The target is a bacterial DUF5615 domain-containing protein.

Target sequence: MSFLADESCDFSVIHALRSVGYPVKAVAEIYPSLPDEMVLELAVAENRLLITEDKDFGEWVFAHQHAMMGVLLIRYPASMRASMVAAVIDLIEGHATELDSSFTVLEPGRARIRKKFKD

Starting nanobody, numbered sequentially along the chain: QVQLVESGGGSVQAGGSLRLSCAASGVTSNILFMGWFRQAPGKQREFVAAIFIVTGSKYYADSVKGRFTITRDNAKNTMYLQMDSLKPEDTAVYYCNALRRISRDYSPPYWGQGTQVTVSS

The two are predicted to dock like this:
Amino acid sequence: MSFLADESCDFSVIHALRSVGYPVKAVAEIYPSLPDEMVLELAVAENRLLITEDKDFGEWVFAHQHAMMGVLLIRYPASMRASMVAAVIDLIEGHATELDSSFTVLEPGRARIRKKFKD
Amino acid sequence: QVQLVESGGGSVQAGGSLRLSCAASGVTSNILFMGWFRQAPGKQREFVAAIFIVTGSKYYADSVKGRFTITRDNAKNTMYLQMDSLKPEDTAVYYCNALRRISRDYSPPYWGQGTQVTVSS
């Protein structure tokens, strides 16, 4: 499982995922910014799970989802960064196969995993 | 390895047009997209337009939508940016860019050397 983090994703999440051995491409390390639709096509083209903290982008992807891809929308307050990072790692290690091709919202104490398409 | 060479920059008056070209050479397999970024004096480099190679999907910054058109000639490995209705705010160095697919390792995108576009009022 590999990931694409958009510019909204906190670098502590990216660092933690890399530390446990997951490949993560971070848009902010490559470009100053890209249009949201282009970031989506990058994730699809490279078969990466998209990680974002941008609620508007996450909801746009859910409404316009044309490809079978995984999306993780992180919804945590800024004051809870350490517990957010731990929760992301726990979610991915515990639910990897469910997250693939699913739209997931991760909140303090809760993950909502929704499959949009079934093959 | 990919080399990118831009051409077509210059000076025009507001309302004018220019066409930029970017010729790609070297190992051009596995390019995901080619595109244009620009940098005005004292500003950060910003996205202008891109085209994905496999799908042909095109993306534009909001500031240039309806005025700029990106196209690609597959036979020549050349990308074009047609810039119409130019404004003084479009004055910048324009950089051609290409991003290759990578599986696990980070690889930086390829950049051209840049071509100056100057739009006078």

All structures and changes in binding here come from a model's predictions, not from experiments.

## Candidate 1

What does A50→L do in the nanobody's CDR2, where alanine rests against the target's helical M38?

It is predicted to diminish binding sharply, so the starting design remains the current lead. Leucine still meets M38, but the binder's F33 no longer does. The larger side chain probably crowds its neighbor out.

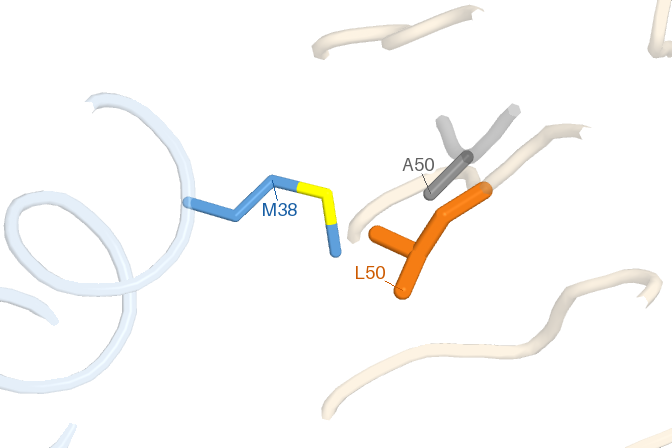
A50→L beside M38, with the old side chain gray, the new one orange and target residues blue. These views use one predicted model apiece and draw its polar contacts as dashes; only those that persist from model to model count as bonds in the text.

## Candidate 2

F52 in CDR2 lies against the target's M38, E41 and L42. How does F52→N fare?

It is expected to be a much weaker binder and is dropped. Asparagine hydrogen-bonds to E41 but leaves M38 and L42, while the binder's T55 loses its bond to E41. A small polar group seems a poor substitute for a ring covering hydrophobic surface.

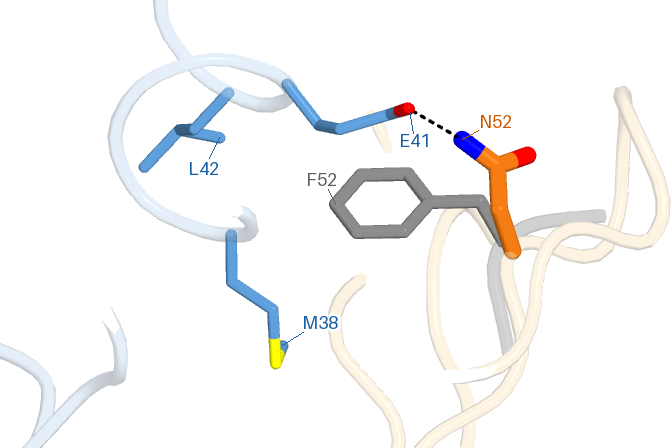
F52→N with target residues M38, E41 and L42.

## Candidate 3

T55 in CDR2 hydrogen-bonds to the target's E41. What follows from T55→H?

The candidate is less likely to bind, by the model, and the lead stands. Histidine only grazes E41, and the binder's S57 also loses its bond there. Threonine's compact hydroxyl group may fit this acidic site better.

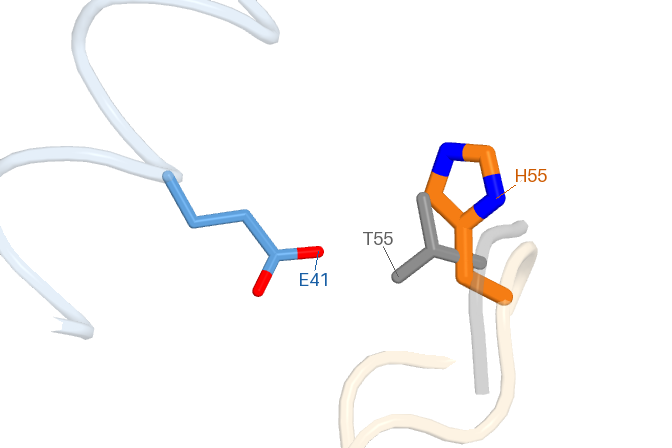
T55→H beside the target's E41.

## Candidate 4

F33 in CDR1 contacts the target's Y31 and M38, while L99 in CDR3 brushes I30, Y31 and L42. What about F33→L/L99→F?

The pair is predicted to be very harmful and is discarded. L33 keeps the same partners and F99 reaches the target's K25, I30 and L42, but the binder's N97 loses its hydrogen bond to Y31 and W111 loses contact with it. A looser hold on Y31 may be the cost, though this candidate cannot separate the changes.

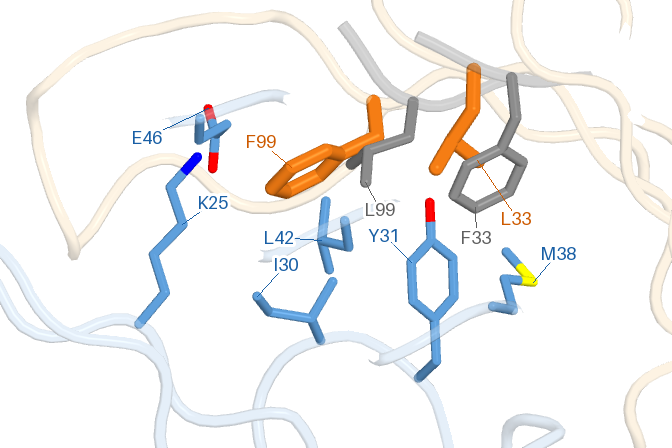
F33→L/L99→F with target residues K25, I30, Y31, M38, L42 and E46.

## Candidate 5

How does the model respond to L32→I in CDR1, where leucine leans on the target's E46?

It predicts tighter binding, and this becomes the current lead. Isoleucine keeps the E46 contact, and framework residue F37 now meets the target's P32. That contact also appeared in weaker candidates, so the contacts do not really explain the gain.

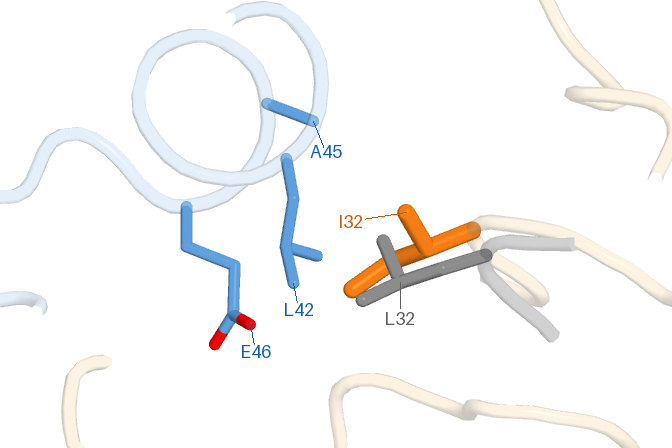
L32→I near the target's L42, A45 and E46.

## Candidate 6

What happens with F52→V, at the position spanning the target's M38, E41 and L42?

The change is predicted to diminish binding greatly and is not kept. Valine touches only E41, and the binder's T55 and S57 lose their hydrogen bonds to it. Valine is hydrophobic but apparently too short to span the patch.

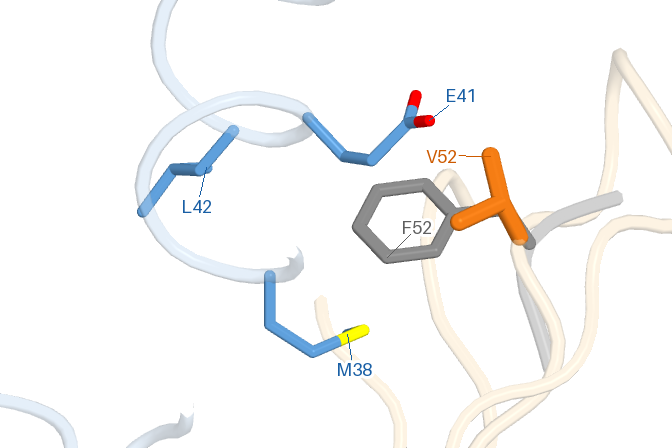
F52→V with target residues M38, E41 and L42.

## Candidate 7

F52 covers the target's M38, E41 and L42, and N97 in CDR3 hydrogen-bonds to its Y31. How does F52→L/N97→S compare?

This candidate is predicted to bind far more weakly, leaving the lead unchanged. Serine preserves the Y31 bond, but leucine contacts only E41, and the binder's S57 loses its bond there. Suspicion falls on position 52, although the pair does not isolate it.

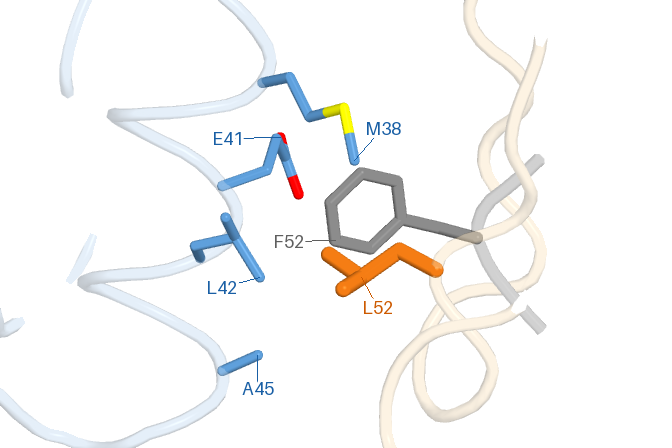
F52→L with target residues M38, E41, L42 and A45.

## Candidate 8

P109 in CDR3 sits against the target's I30. What is the effect of P109→A?

It is predicted to be harmless, with no clear gain, so the lead keeps proline. Alanine only skims I30 and Y31, suggesting that the proline's contact contributes little.

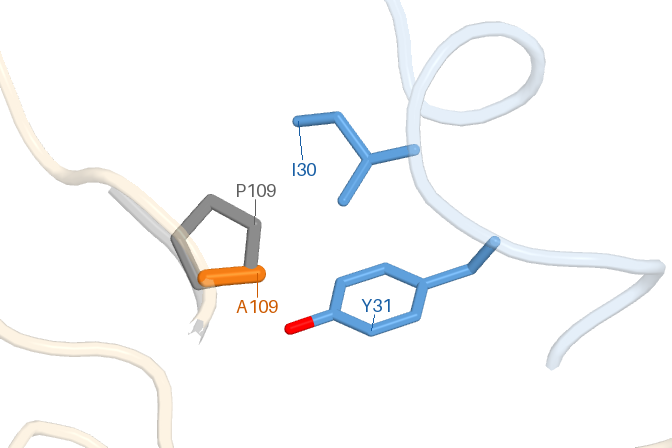
P109→A beside the target's I30 and Y31.

## Candidate 9

I32 touches the target's E46, while Y59 in CDR2 lies along E37 and M38 and hydrogen-bonds to E41. Where does I32→F/Y59→I land?

A much weaker binder is expected, and neither change is kept. F32 adds contacts with the target's L42 and A45. Isoleucine stays against the helix but cannot hydrogen-bond to E41, and the binder's T55 and S57 lose their bonds too. Losing that network plausibly outweighs the extra packing, though either change could be responsible.

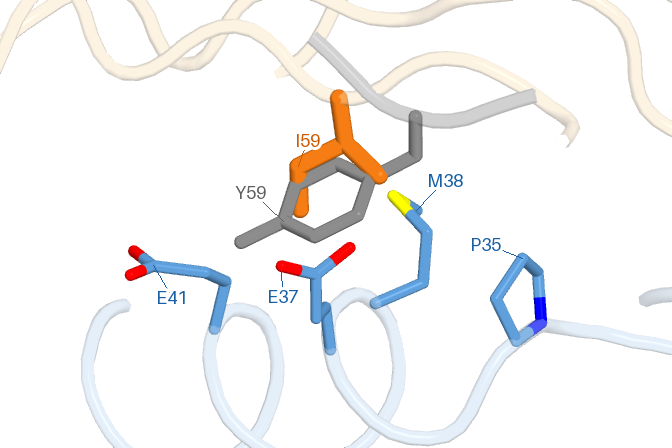
Y59→I with target residues P35, E37, M38 and E41.

## Candidate 10

F52→Y adds a hydroxyl to the ring resting on the target's M38, E41 and L42. What results?

Binding is far less likely, by the model, and the lead holds. No reliable bound arrangement emerges, so contacts cannot explain the result. One possibility is that the hydroxyl fits poorly against this largely hydrophobic patch.

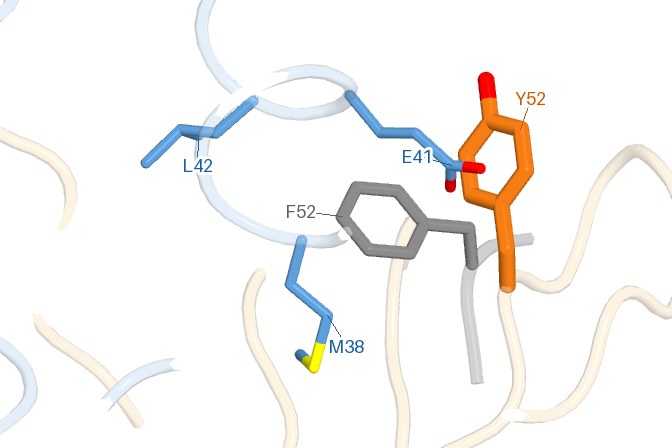
F52→Y with target residues M38, E41 and L42.

## Candidate 11

What does F33→L do alone, where phenylalanine bridges the target's Y31 and M38?

It is predicted to be very harmful and is set aside. Leucine keeps M38 but loses Y31. Since it touched both in candidate 4, which also fared badly, the broad aromatic face probably matters more than mere reach.

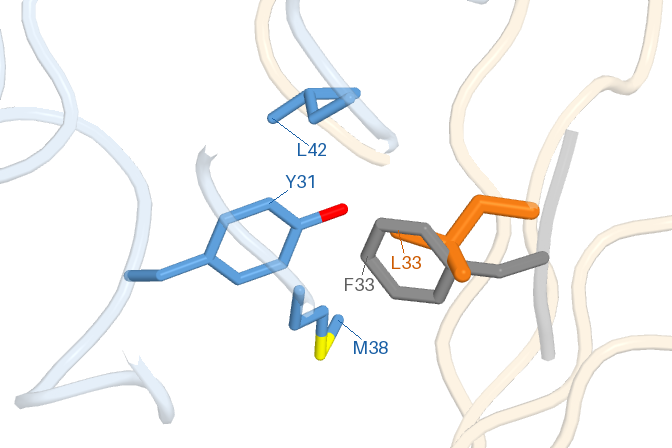
F33→L with target residues Y31, M38 and L42.

## Candidate 12

In CDR3, R101 hydrogen-bonds to the backbone of the target's A45 and E46, while R104 scarcely reaches M1 and R48. What comes of R101→W/R104→W?

Predicted binding is about unchanged, and the lead stays. W101 rests on E46 without the hydrogen bonds. W104 nestles against the target's S2, P23 and R48, hydrogen-bonding to S2, the E46 backbone and, through its own backbone, R48. Gains and losses may cancel, or this edge may matter little.

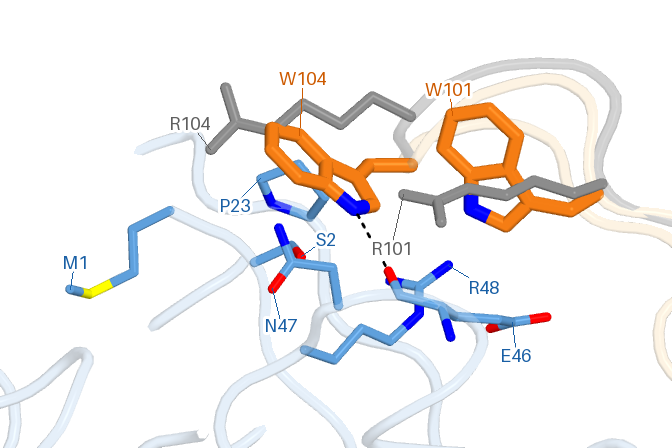
R101→W/R104→W near the target's S2, P23, E46 and R48, with the old binder laid onto the new pose.

## Candidate 13

F52 contacts the target's M38, E41 and L42, and P109 contacts its I30. How does F52→Y/P109→D perform?

It is predicted to bind much more weakly and is not adopted. Y52 hydrogen-bonds to the backbone of M38 and L42 but no longer packs against L42. D109 forms a salt bridge with the target's K25 and a hydrogen bond to Y31, while the binder's N97 loses its own. F52→Y alone was comparably damaging, so it could account for the result, leaving the aspartate's value unclear.

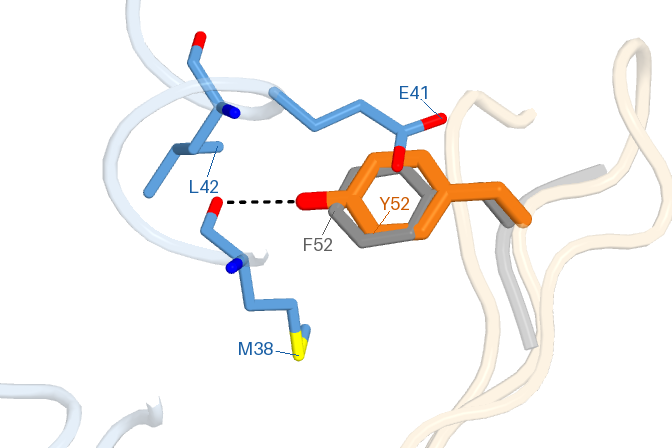
F52→Y with target residues M38, E41 and L42.

## Candidate 14

T55 hydrogen-bonds to the target's E41, and R101 to the backbone of A45 and E46. What is the outcome of T55→N/R101→Y?

The pair is predicted to diminish binding and is left behind. N55 keeps a bond to E41, but the binder's S57 loses its own, as it did with histidine at 55. Y101 touches E46 without arginine's hydrogen bonds. Either loss could contribute.

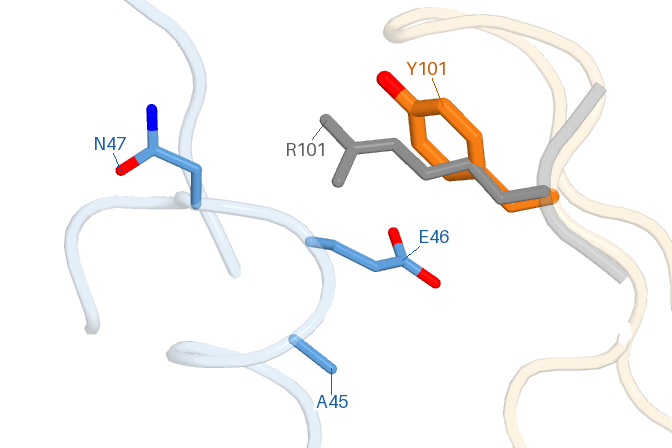
R101→Y beside the target's A45, E46 and N47.

## Candidate 15

What does the model make of F52→A, which removes the ring lying across the target's M38, E41 and L42?

It expects a far weaker binder, so phenylalanine stays. Alanine reaches only E41, and the binder's F33 shifts from the target's Y31 toward E41. The missing bulk appears to disturb neighboring packing too.

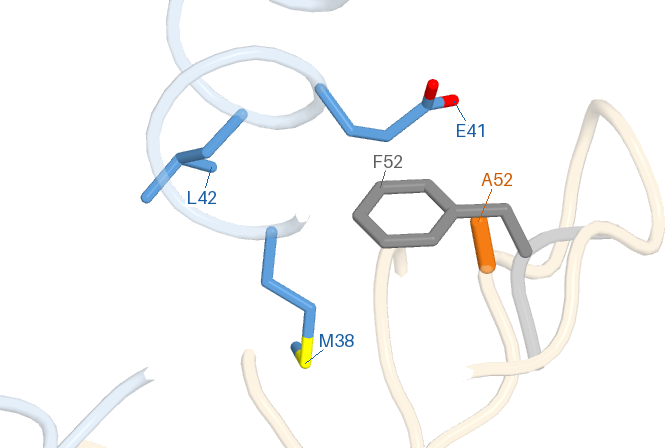
F52→A with target residues M38, E41 and L42.

## Candidate 16

In the current lead, L99 touches the target's L42 and P109 its I30. How does L99→D/P109→A fare?

The pair is predicted to boost binding and becomes the current lead. D99 forms a salt bridge with the target's K25 and hydrogen-bonds to Y31, as the binder's N97 gives up its bond there. A109 rests on Y31, the binder's F47 gains a backbone hydrogen bond with P32, and S107 bonds to the target's R48.

Because P109→A alone was neutral, aspartate is the likelier source of the gain, perhaps with alanine's help. Pairing with K25 seems to outweigh repulsion from the target's nearby E46.

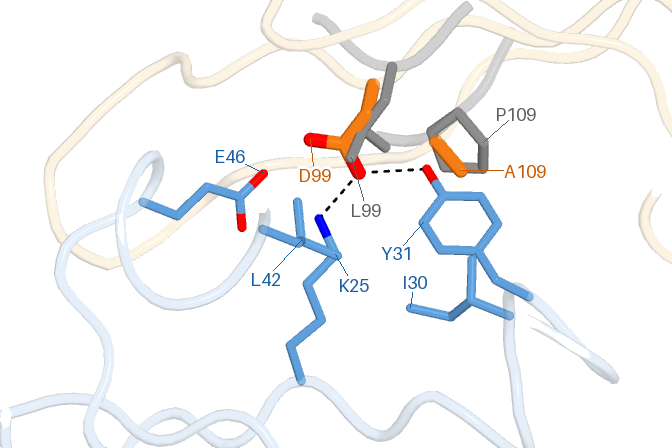
L99→D/P109→A with target residues K25, I30, Y31, L42 and E46.

## Candidate 17

In this lead, F52 still spans the target's M38, E41 and L42. What does F52→L do on its own?

It is predicted to diminish binding steeply and is not kept. Leucine touches only E41, and the binder's S57 loses its bond there, as in candidate 7. Even a sizable aliphatic side chain apparently cannot cover the patch as the flat ring does.

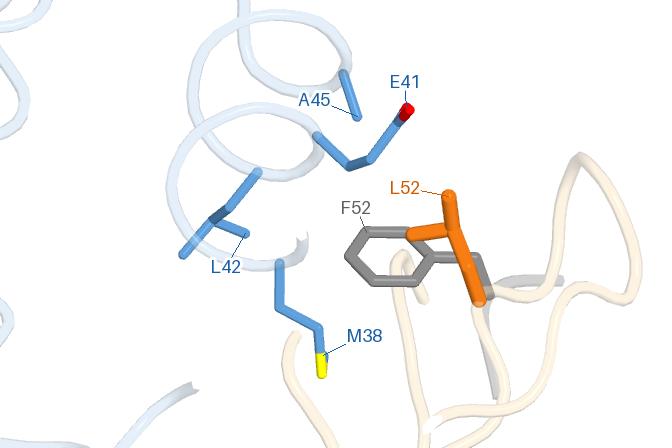
F52→L with target residues M38, E41, L42 and A45.

## What the predictions favor

The best design is candidate 16, carrying L32→I/L99→D/P109→A, and it is predicted to bind much more tightly than the starting nanobody.

Its sequence: QVQLVESGGGSVQAGGSLRLSCAASGVTSNIIFMGWFRQAPGKQREFVAAIFIVTGSKYYADSVKGRFTITRDNAKNTMYLQMDSLKPEDTAVYYCNADRRISRDYSPAYWGQGTQVTVSS

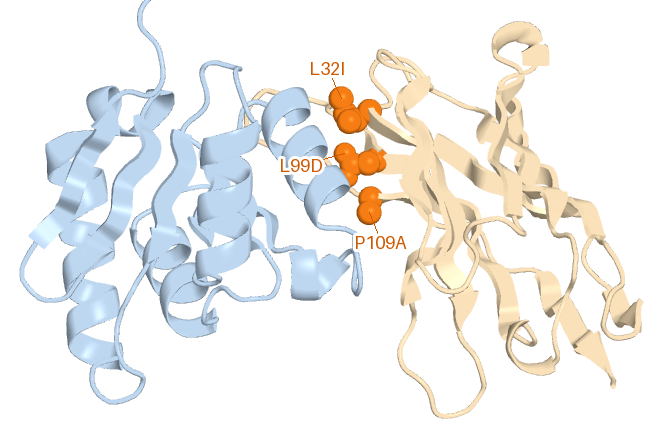
The whole final complex, with the target pale blue, the binder pale orange and side chains that differ from the start as orange spheres.

The predictions favor aromatic cover over the target's Y31, M38 and L42, supplied by the binder's F33 and F52, with a small A50 alongside and framework residues F37, F47 and W111 against the Y31 to M38 stretch. The target's E41 is best served by hydrogen bonds from the hydroxyls of the binder's T55, S57 and Y59.

At binder position 99, the model favors aspartate, which reaches the target's K25 and Y31, here accompanied by alanine at 109. At 32 it prefers isoleucine to leucine, for unclear reasons. Positions 101, 104 and 109 appear more tolerant, though added contacts do not guarantee a predicted gain.

The predictions argue against replacing F52, even with tyrosine, against leucine at 33 or 50, and against changes that disturb the hydrogen bonds around the target's E41.